Nanobody design against a DED domain-containing protein from Bacilli

The target was a DED domain-containing protein from Bacilli: MANLKRNMIELVTDVKEGELVTKKYLTPPFIPLTVVYTAIDLISEIEKENKASEKDLIDKLIDFVAKDLYKEQFSKDELINGLHAPDAIGVLQAQIMFIAQGQQSDETKKFLEKKN

The starting nanobody, numbered sequentially along its chain, was: QVQLQESGGGLVQAGGSLRLSCAASGTESLLNERGWYRQAPGKQREWVAGISSGGTTLYADFVKGRFTISRDNAKNTVFLQMNSLKPEDTAVYYCNRVLFLLKVSAGPWGKGTQVTVSS

The predicted pose of the binder on its target:
């Protein structure tokens, strides 16, 4: 049986001497369909809320990625502090796209190729 | 919270052009991805085009190169340039906050701006 699809996220853990220190995390080796249902519910909730603040919307994305997708391999705080702010919303969305449509990021593909 | 206002609609003959504007005001927004949607009478609202924070664009298939979404960050405004308009483009056009990759609207809907294309 071929290896199941996984996605990767890279988080900054420190900045030392002007250089980024990062850690790479993979989604669990098996992701049950219930995670897809959770993502669908999240998307429906976002569309239905007329008065949700931007912070509340971002926090919902953070919660899903840290808790439901990566199964707390990192905390919410580690995710919030580990994402480069200009890229953060795109990175969070790409993680949800992976679970909803099976799209692996180019960085994930390169990372998994090196492990082989 | 950012507030978005649509403008630029009107009556135009088939083959003509219109430029819609989506002006942002209010509290500074961290969610700066934007999308245009449209709703014709008796139909569901449908996504037309989106623009990411970095300027990447995505279009619905029916656009077929006729529309261009763009942004002017100095004016906090997103535009939809609509060329080669057809009667079937007649609809109320809305802009909204979006999650660009997911094509999901993420804010309240405004009144929109009416586009009417006569044959």
């Amino acid at each position: 049986m071929a290896n199941l699809k996984r996605n990767m996220i890279e988080l900054v853990t420190d900045v030392k001497e002007g250089e980024l220190v990062t850690k790479k995390y993979l989604t669990p080796p098996f992701i049950p369909l219930t995670v897809v249902y959770t993502a669908i519910d999240l998307i429906s909730e976002i569309e239905k809320e007329n008065k949700a603040s931007e912070k509340d919307l971002i926090d919902k994305l953070i919660d899903f990625v840290a808790k439901d997708l990566y199964k707390e391999q990192f905390s919410k705080d580690e995710l919030i502090n580990g994402l480069h702010a200009p890229d953060a919303i795109g990175v969070l969305q790409a993680q949800i796209m992976f679970i909803a449509q099976g799209q692996q990021s180019d960085e994930t593909k390169k990372f998994l190729e090196k492990k082989n | 919270q950012v507030q978005l206002q649509e403008s630029g609609g009107g009556l135009v003959q088939a083959g003509g052009s219109l430029r819609l504007s989506c002006a942002a005001s209010g509290t500074e927004s961290l969610l700066n991805e934007r999308g245009w949607y449209r709703q014709a009478p008796g139909k569901q609202r449908e996504w037309v085009a989106g623009i990411s924070s970095g300027g990447t664009t995505l279009y619905a298939d029916f656009v077929k190169g006729r529309f261009t979404i763009s942004r002017d960050n100095a004016k906090n405004t997103v535009f939809l340039q609509m060329n080669s308009l057809k009667p079937e483009d007649t609809a109320v056009y809305y802009c909204n906050r979006v999650l660009f990759l997911l094509k999901v609207s993420a804010g309240p809907w405004g009144k929109g701006t009416q586009v009417t294309v006569s044959s």

All structures and binding effects described here were computational predictions, with no experimental measurements behind them.

In round 1, L31A left the nanobody a far weaker predicted binder. Leu31 in CDR1 had rested against the target's Glu54, Leu57 and Ile89, and with alanine there the complex could not be modelled reliably. A methyl group was probably too short to cover this largely hydrophobic patch. The starting design remained the parent.

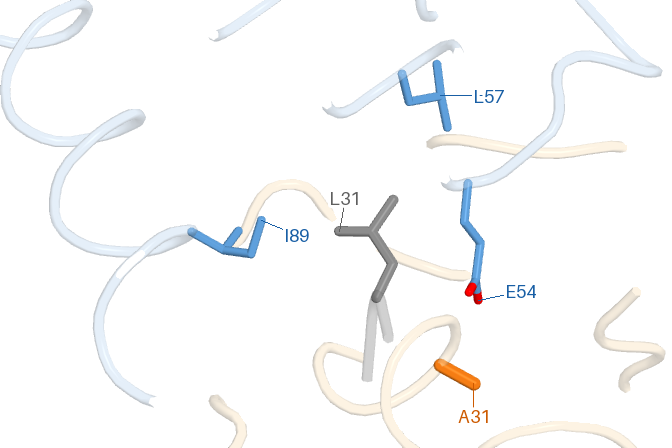
L31A laid onto the parent's pose, with the old side chain in gray, the new one in orange, and target residues Glu54, Leu57 and Ile89 in blue. The close-ups each come from a single predicted structure, whose polar contacts are dashed; the text goes by what most predictions agree on, which may be fewer bonds.

Carrying L102R in round 2, the nanobody was expected to bind much more weakly than the parent. Leu102 in CDR3 had lain against the target's Gln93, Ile96 and Met97, with a backbone hydrogen bond to Gln93. The variant found no convincing placement, plausibly because a charged group was costly to bury against that nonpolar surface.

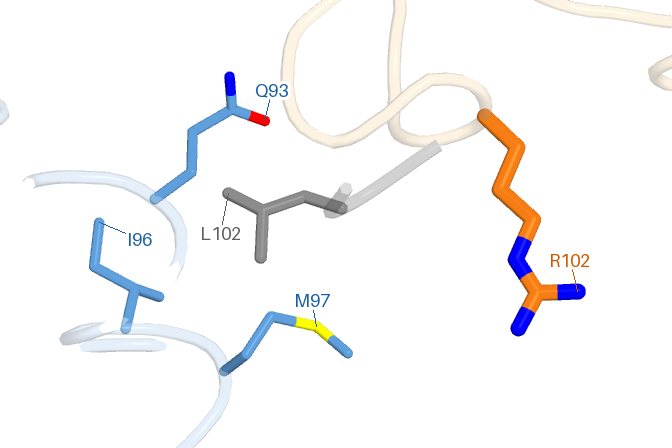
L102R laid onto the parent's pose, with target residues Gln93, Ile96 and Met97.

Due to E33M in round 3, the modelled interaction was severely undermined. Glu33 in CDR1 had formed a hydrogen bond with the target's Gln93, for which methionine is a poor partner. No reliable complex emerged, so the loss of polarity was only a likely explanation.

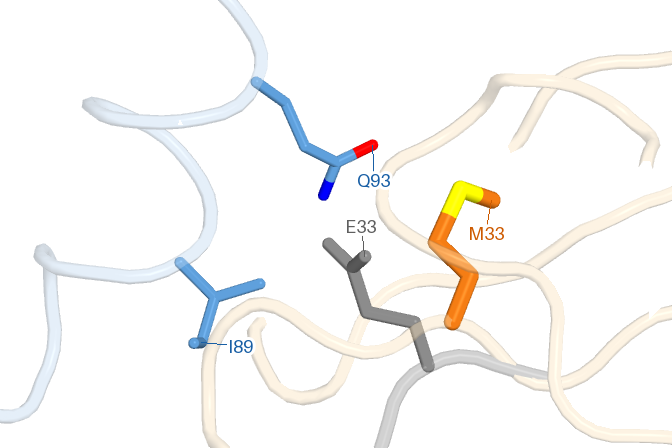
E33M laid onto the parent's pose, with target residues Ile89 and Gln93.

When L101S was made in round 4, predicted affinity fell steeply. Leu101 in CDR3 had contacted the target's Gln93 and Ala94 and bonded to Gln93 through its backbone. Serine could in principle have kept that bond, so the lack of a dependable binding mode suggested that the leucine side chain mattered too.

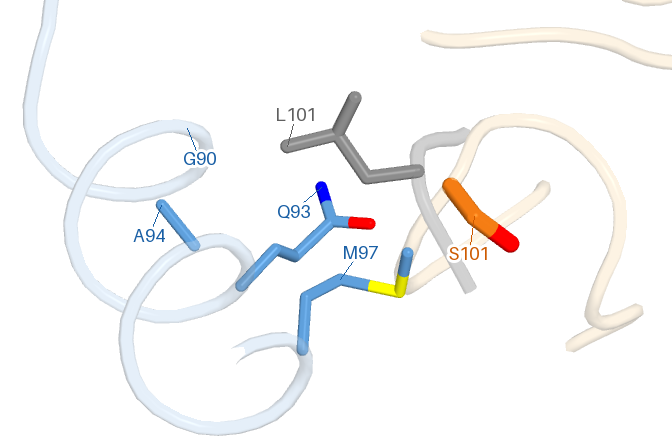
L101S laid onto the parent's pose, with target residues Gly90, Gln93, Ala94 and Met97.

The F100V variant of round 5 showed improved predicted binding and became the parent. Both residues at this CDR3 position met the target only through a backbone hydrogen bond to Gln93, so the contacts did not explain the gain. Valine's preference for an extended backbone may have helped to shape the loop.

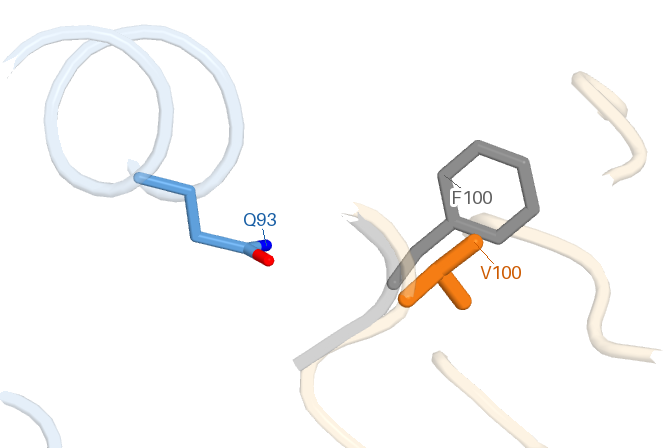
F100V with target residue Gln93.

In round 6, L99F left the nanobody about as good a predicted binder as the parent, and it was not kept. Leu99 in CDR3 had touched the target's Leu57, Leu61 and Gln93, and the larger ring also reached Ile46, Ile58 and Ile89. However, binder Leu31 lost contact with target Leu57, and binder Arg97 lost its hydrogen bond to the backbone of target Ala52. These losses may have offset the added packing.

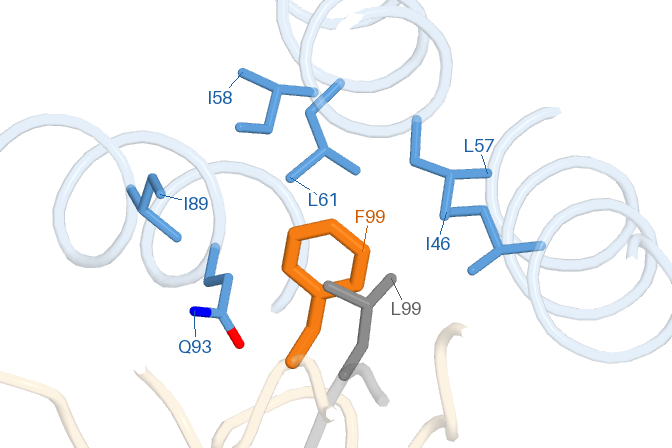
L99F with target residues Ile46, Leu57, Ile58, Leu61, Ile89 and Gln93.

Carrying L102F in round 7, the nanobody was predicted to be a far weaker binder than the parent. Leucine had fitted against the target's Gln93, Ile96 and Met97, whereas phenylalanine gave no trustworthy complex. Together with the arginine result, this suggested that the site selected for shape as well as hydrophobicity.

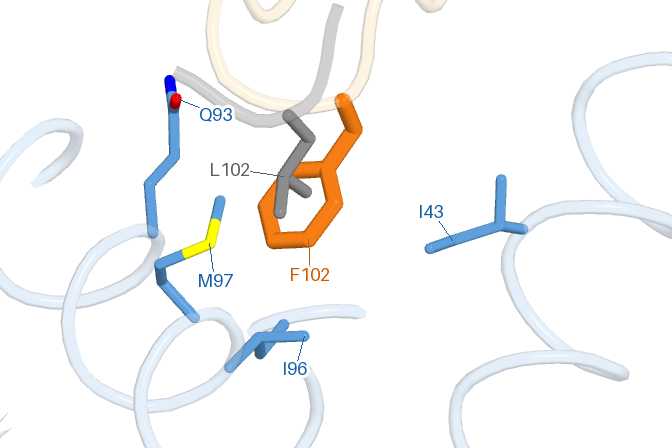
L102F with target residues Ile43, Gln93, Ile96 and Met97.

Due to P108Y in round 8, the computed interaction was undermined. Pro108 in CDR3 had only grazed the target's Asn50, while tyrosine lay against Asn50 and Lys51. Elsewhere, binder Leu31 and Leu99 lost their contacts with target Leu57 and Leu61, respectively, and the bond from binder Arg97 to target Ala52 disappeared. Contact with polar residues was apparently a poor exchange for these, and proline stayed.

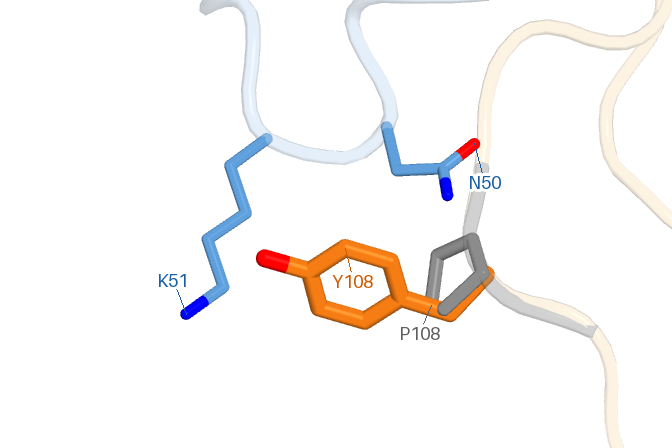
P108Y with the parent laid onto the new pose, beside target residues Asn50 and Lys51.

When A106P was made in round 9, predicted affinity climbed, and the mutation joined F100V in the parent. Ala106 in CDR3 had made marginal contact with the target's Ile46, Asn50 and Leu57, and proline settled against Ile46 and Leu57. Its neighbor Gly107 gained a backbone-to-backbone hydrogen bond with target Glu49, and binder Leu30 gained packing against target Glu54. Proline probably filled space and stiffened the loop, outweighing the loss of binder Leu31's contact with Leu57 and binder Arg97's bond to Ala52.

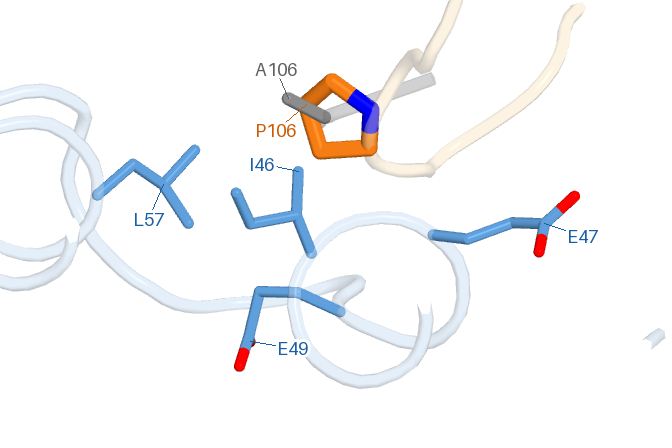
A106P with target residues Ile46, Glu47, Glu49 and Leu57.

The L102F variant of this new parent, in round 10, showed greatly reduced predicted binding. Leu102 had still occupied its place against the target's Gln93, Ile96 and Met97, and the aromatic replacement again could not be placed with confidence. The change at position 106 had evidently made this site no more tolerant.

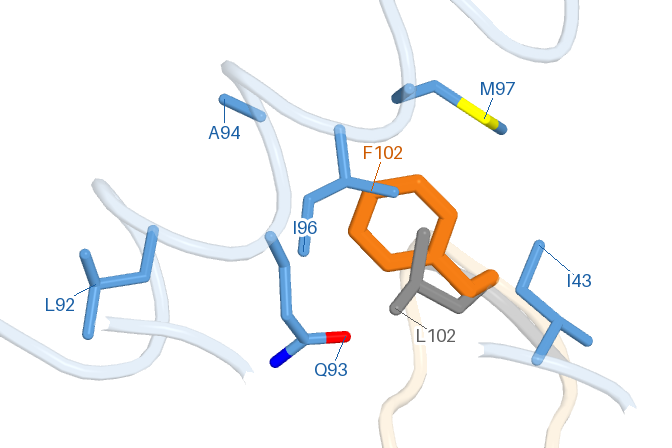
L102F laid onto the parent's pose, with target residues Ile43, Leu92, Gln93, Ala94, Ile96 and Met97.

In round 11, L99F left the nanobody a stronger predicted binder and was carried forward. Phenylalanine kept leucine's contacts with the target's Ile46, Leu61 and Gln93 and added Leu57 and Ile89, although binder Leu30 and Leu31 lost packing against target Glu54 and Ile58, respectively. The two contacts that this mutation had cost in round 6 were already absent from the Pro106 parent, which may be why it now gave a net gain.

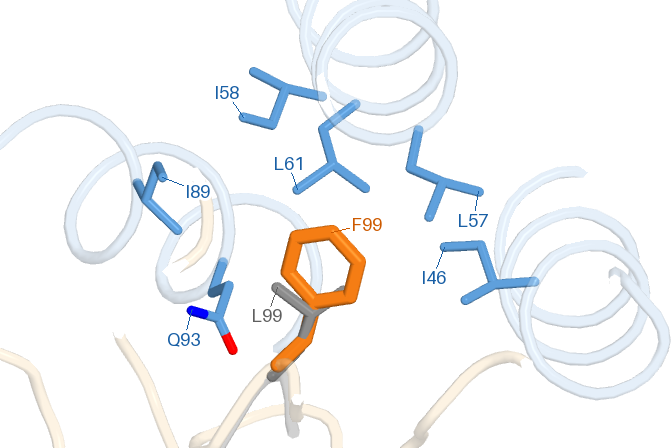
L99F with target residues Ile46, Leu57, Ile58, Leu61, Ile89 and Gln93.

Carrying R97Q in round 12, the nanobody was expected to bind far more weakly than the parent. Arg97 in CDR3 had rested on the target's Glu54 and formed a salt bridge with it. Glutamine offered a neutral hydrogen bond instead, and binder Leu30 regained its packing against Glu54. Neither made up the difference, which pointed to the charge pairing as the important feature.

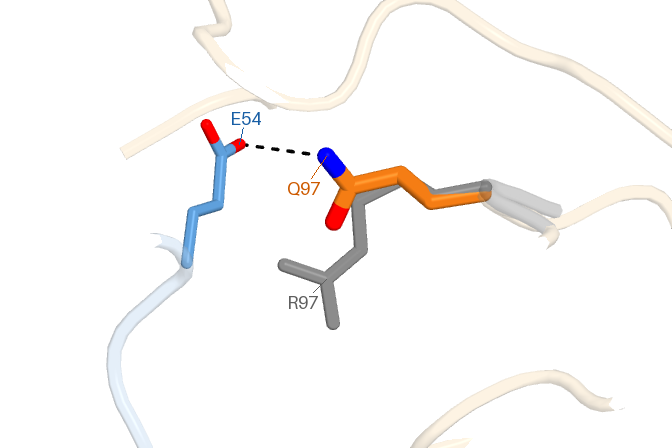
R97Q with target residue Glu54.

Due to S29Q in round 13, the predicted interaction was badly undermined. Ser29 in CDR1 had also made a hydrogen bond to target Glu54, and the variant yielded no credible complex. Glutamine can donate such a bond, but it was probably too long to do so from the same backbone position.

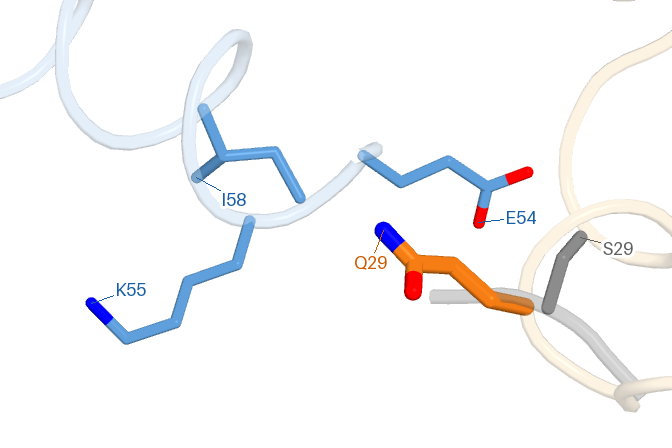
S29Q laid onto the parent's pose, with target residues Glu54, Lys55 and Ile58.

When E33D was made in round 14, predicted affinity was roughly preserved, and the parent kept Glu33. The shorter aspartate lost the hydrogen bond to target Gln93 and scarcely reached that residue, while binder Leu30 gained packing against target Glu54. The bond itself therefore seemed dispensable in this parent. The earlier methionine result may have reflected a need for a polar or acidic residue here.

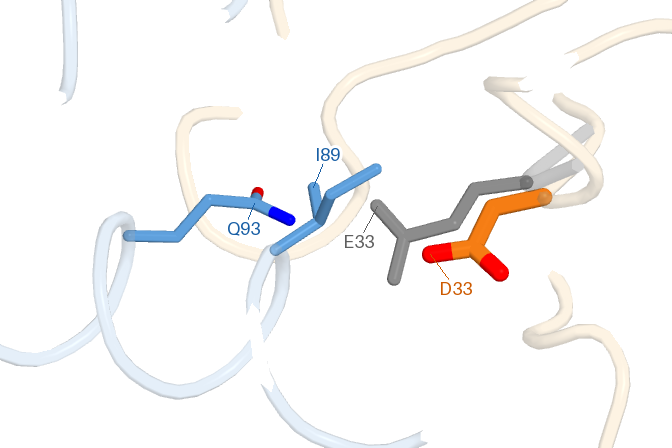
E33D with target residues Ile89 and Gln93.

The S29R variant of round 15 showed sharply reduced predicted binding. Although arginine might have paired with the target's Glu54, it lost serine's hydrogen bond and made no persistent contact, and the nanobody shifted on the target. As with glutamine, a long side chain seemed unable to stand in for the small serine.

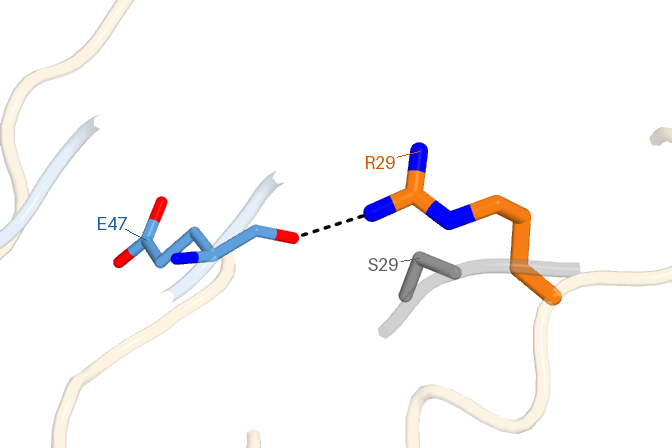
S29R with the parent laid onto the new pose, showing target residue Glu47.

In round 16, L102M left the nanobody a far weaker predicted binder. Leu102 had contacted the target's Ile43, Gln93, Ile96 and Met97, whereas methionine touched only Ile43 and Leu61 and lost the backbone bond to Gln93. The bond between binder Gly107 and target Glu49 also broke. Leucine's compact, branched shape may have held this stretch of CDR3 in register, as none of its replacements could.

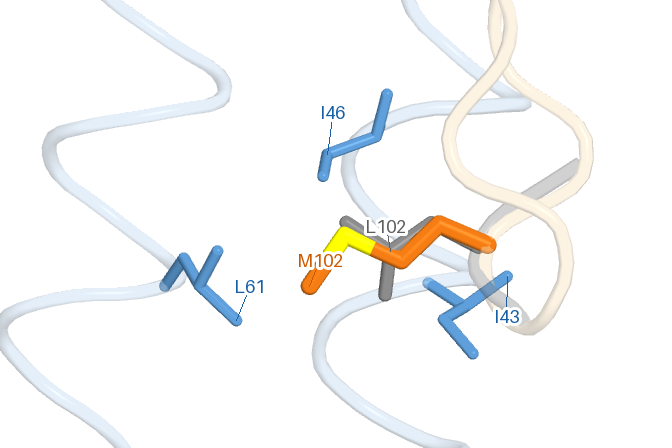
L102M with the parent laid onto the new pose, beside target residues Ile43, Ile46 and Leu61.

The best design came from round 11 and carried L99F, F100V and A106P. Its interface was modelled with confidence, and it was predicted to bind far better than the starting nanobody.

Its sequence was: QVQLQESGGGLVQAGGSLRLSCAASGTESLLNERGWYRQAPGKQREWVAGISSGGTTLYADFVKGRFTISRDNAKNTVFLQMNSLKPEDTAVYYCNRVFVLLKVSPGPWGKGTQVTVSS

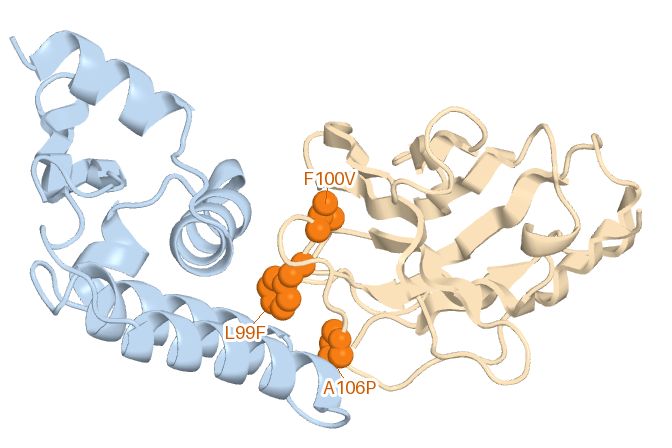
The final complex, with the target in pale blue, the binder in pale orange, and the side chains changed by L99F, F100V and A106P as orange spheres.

Overall, the predictions favored a binder that covered the target's hydrophobic helical surface while holding two polar residues, Glu54 and Gln93. Target Glu54 called for a positive partner at binder position 97 and a small hydrogen-bond donor at 29, supported by the backbones of Leu30 and Leu31. Target Gln93 was held by the backbone of binder residues 100 to 102, and either acidic residue served at nearby position 33.

For packing, the models preferred leucine at binder positions 31, 101 and 102, proline at 106 and, once that proline was present, phenylalanine at 99. Valine suited position 100 better than phenylalanine. Binder Val104 lay against target Ile43, Ile46 and Glu47 but was never varied. The predictions argued against shrinking Leu31 or Leu101, lengthening Ser29, neutralizing Arg97, placing methionine at 33 or tyrosine at 108, and replacing Leu102 even with another hydrophobic residue.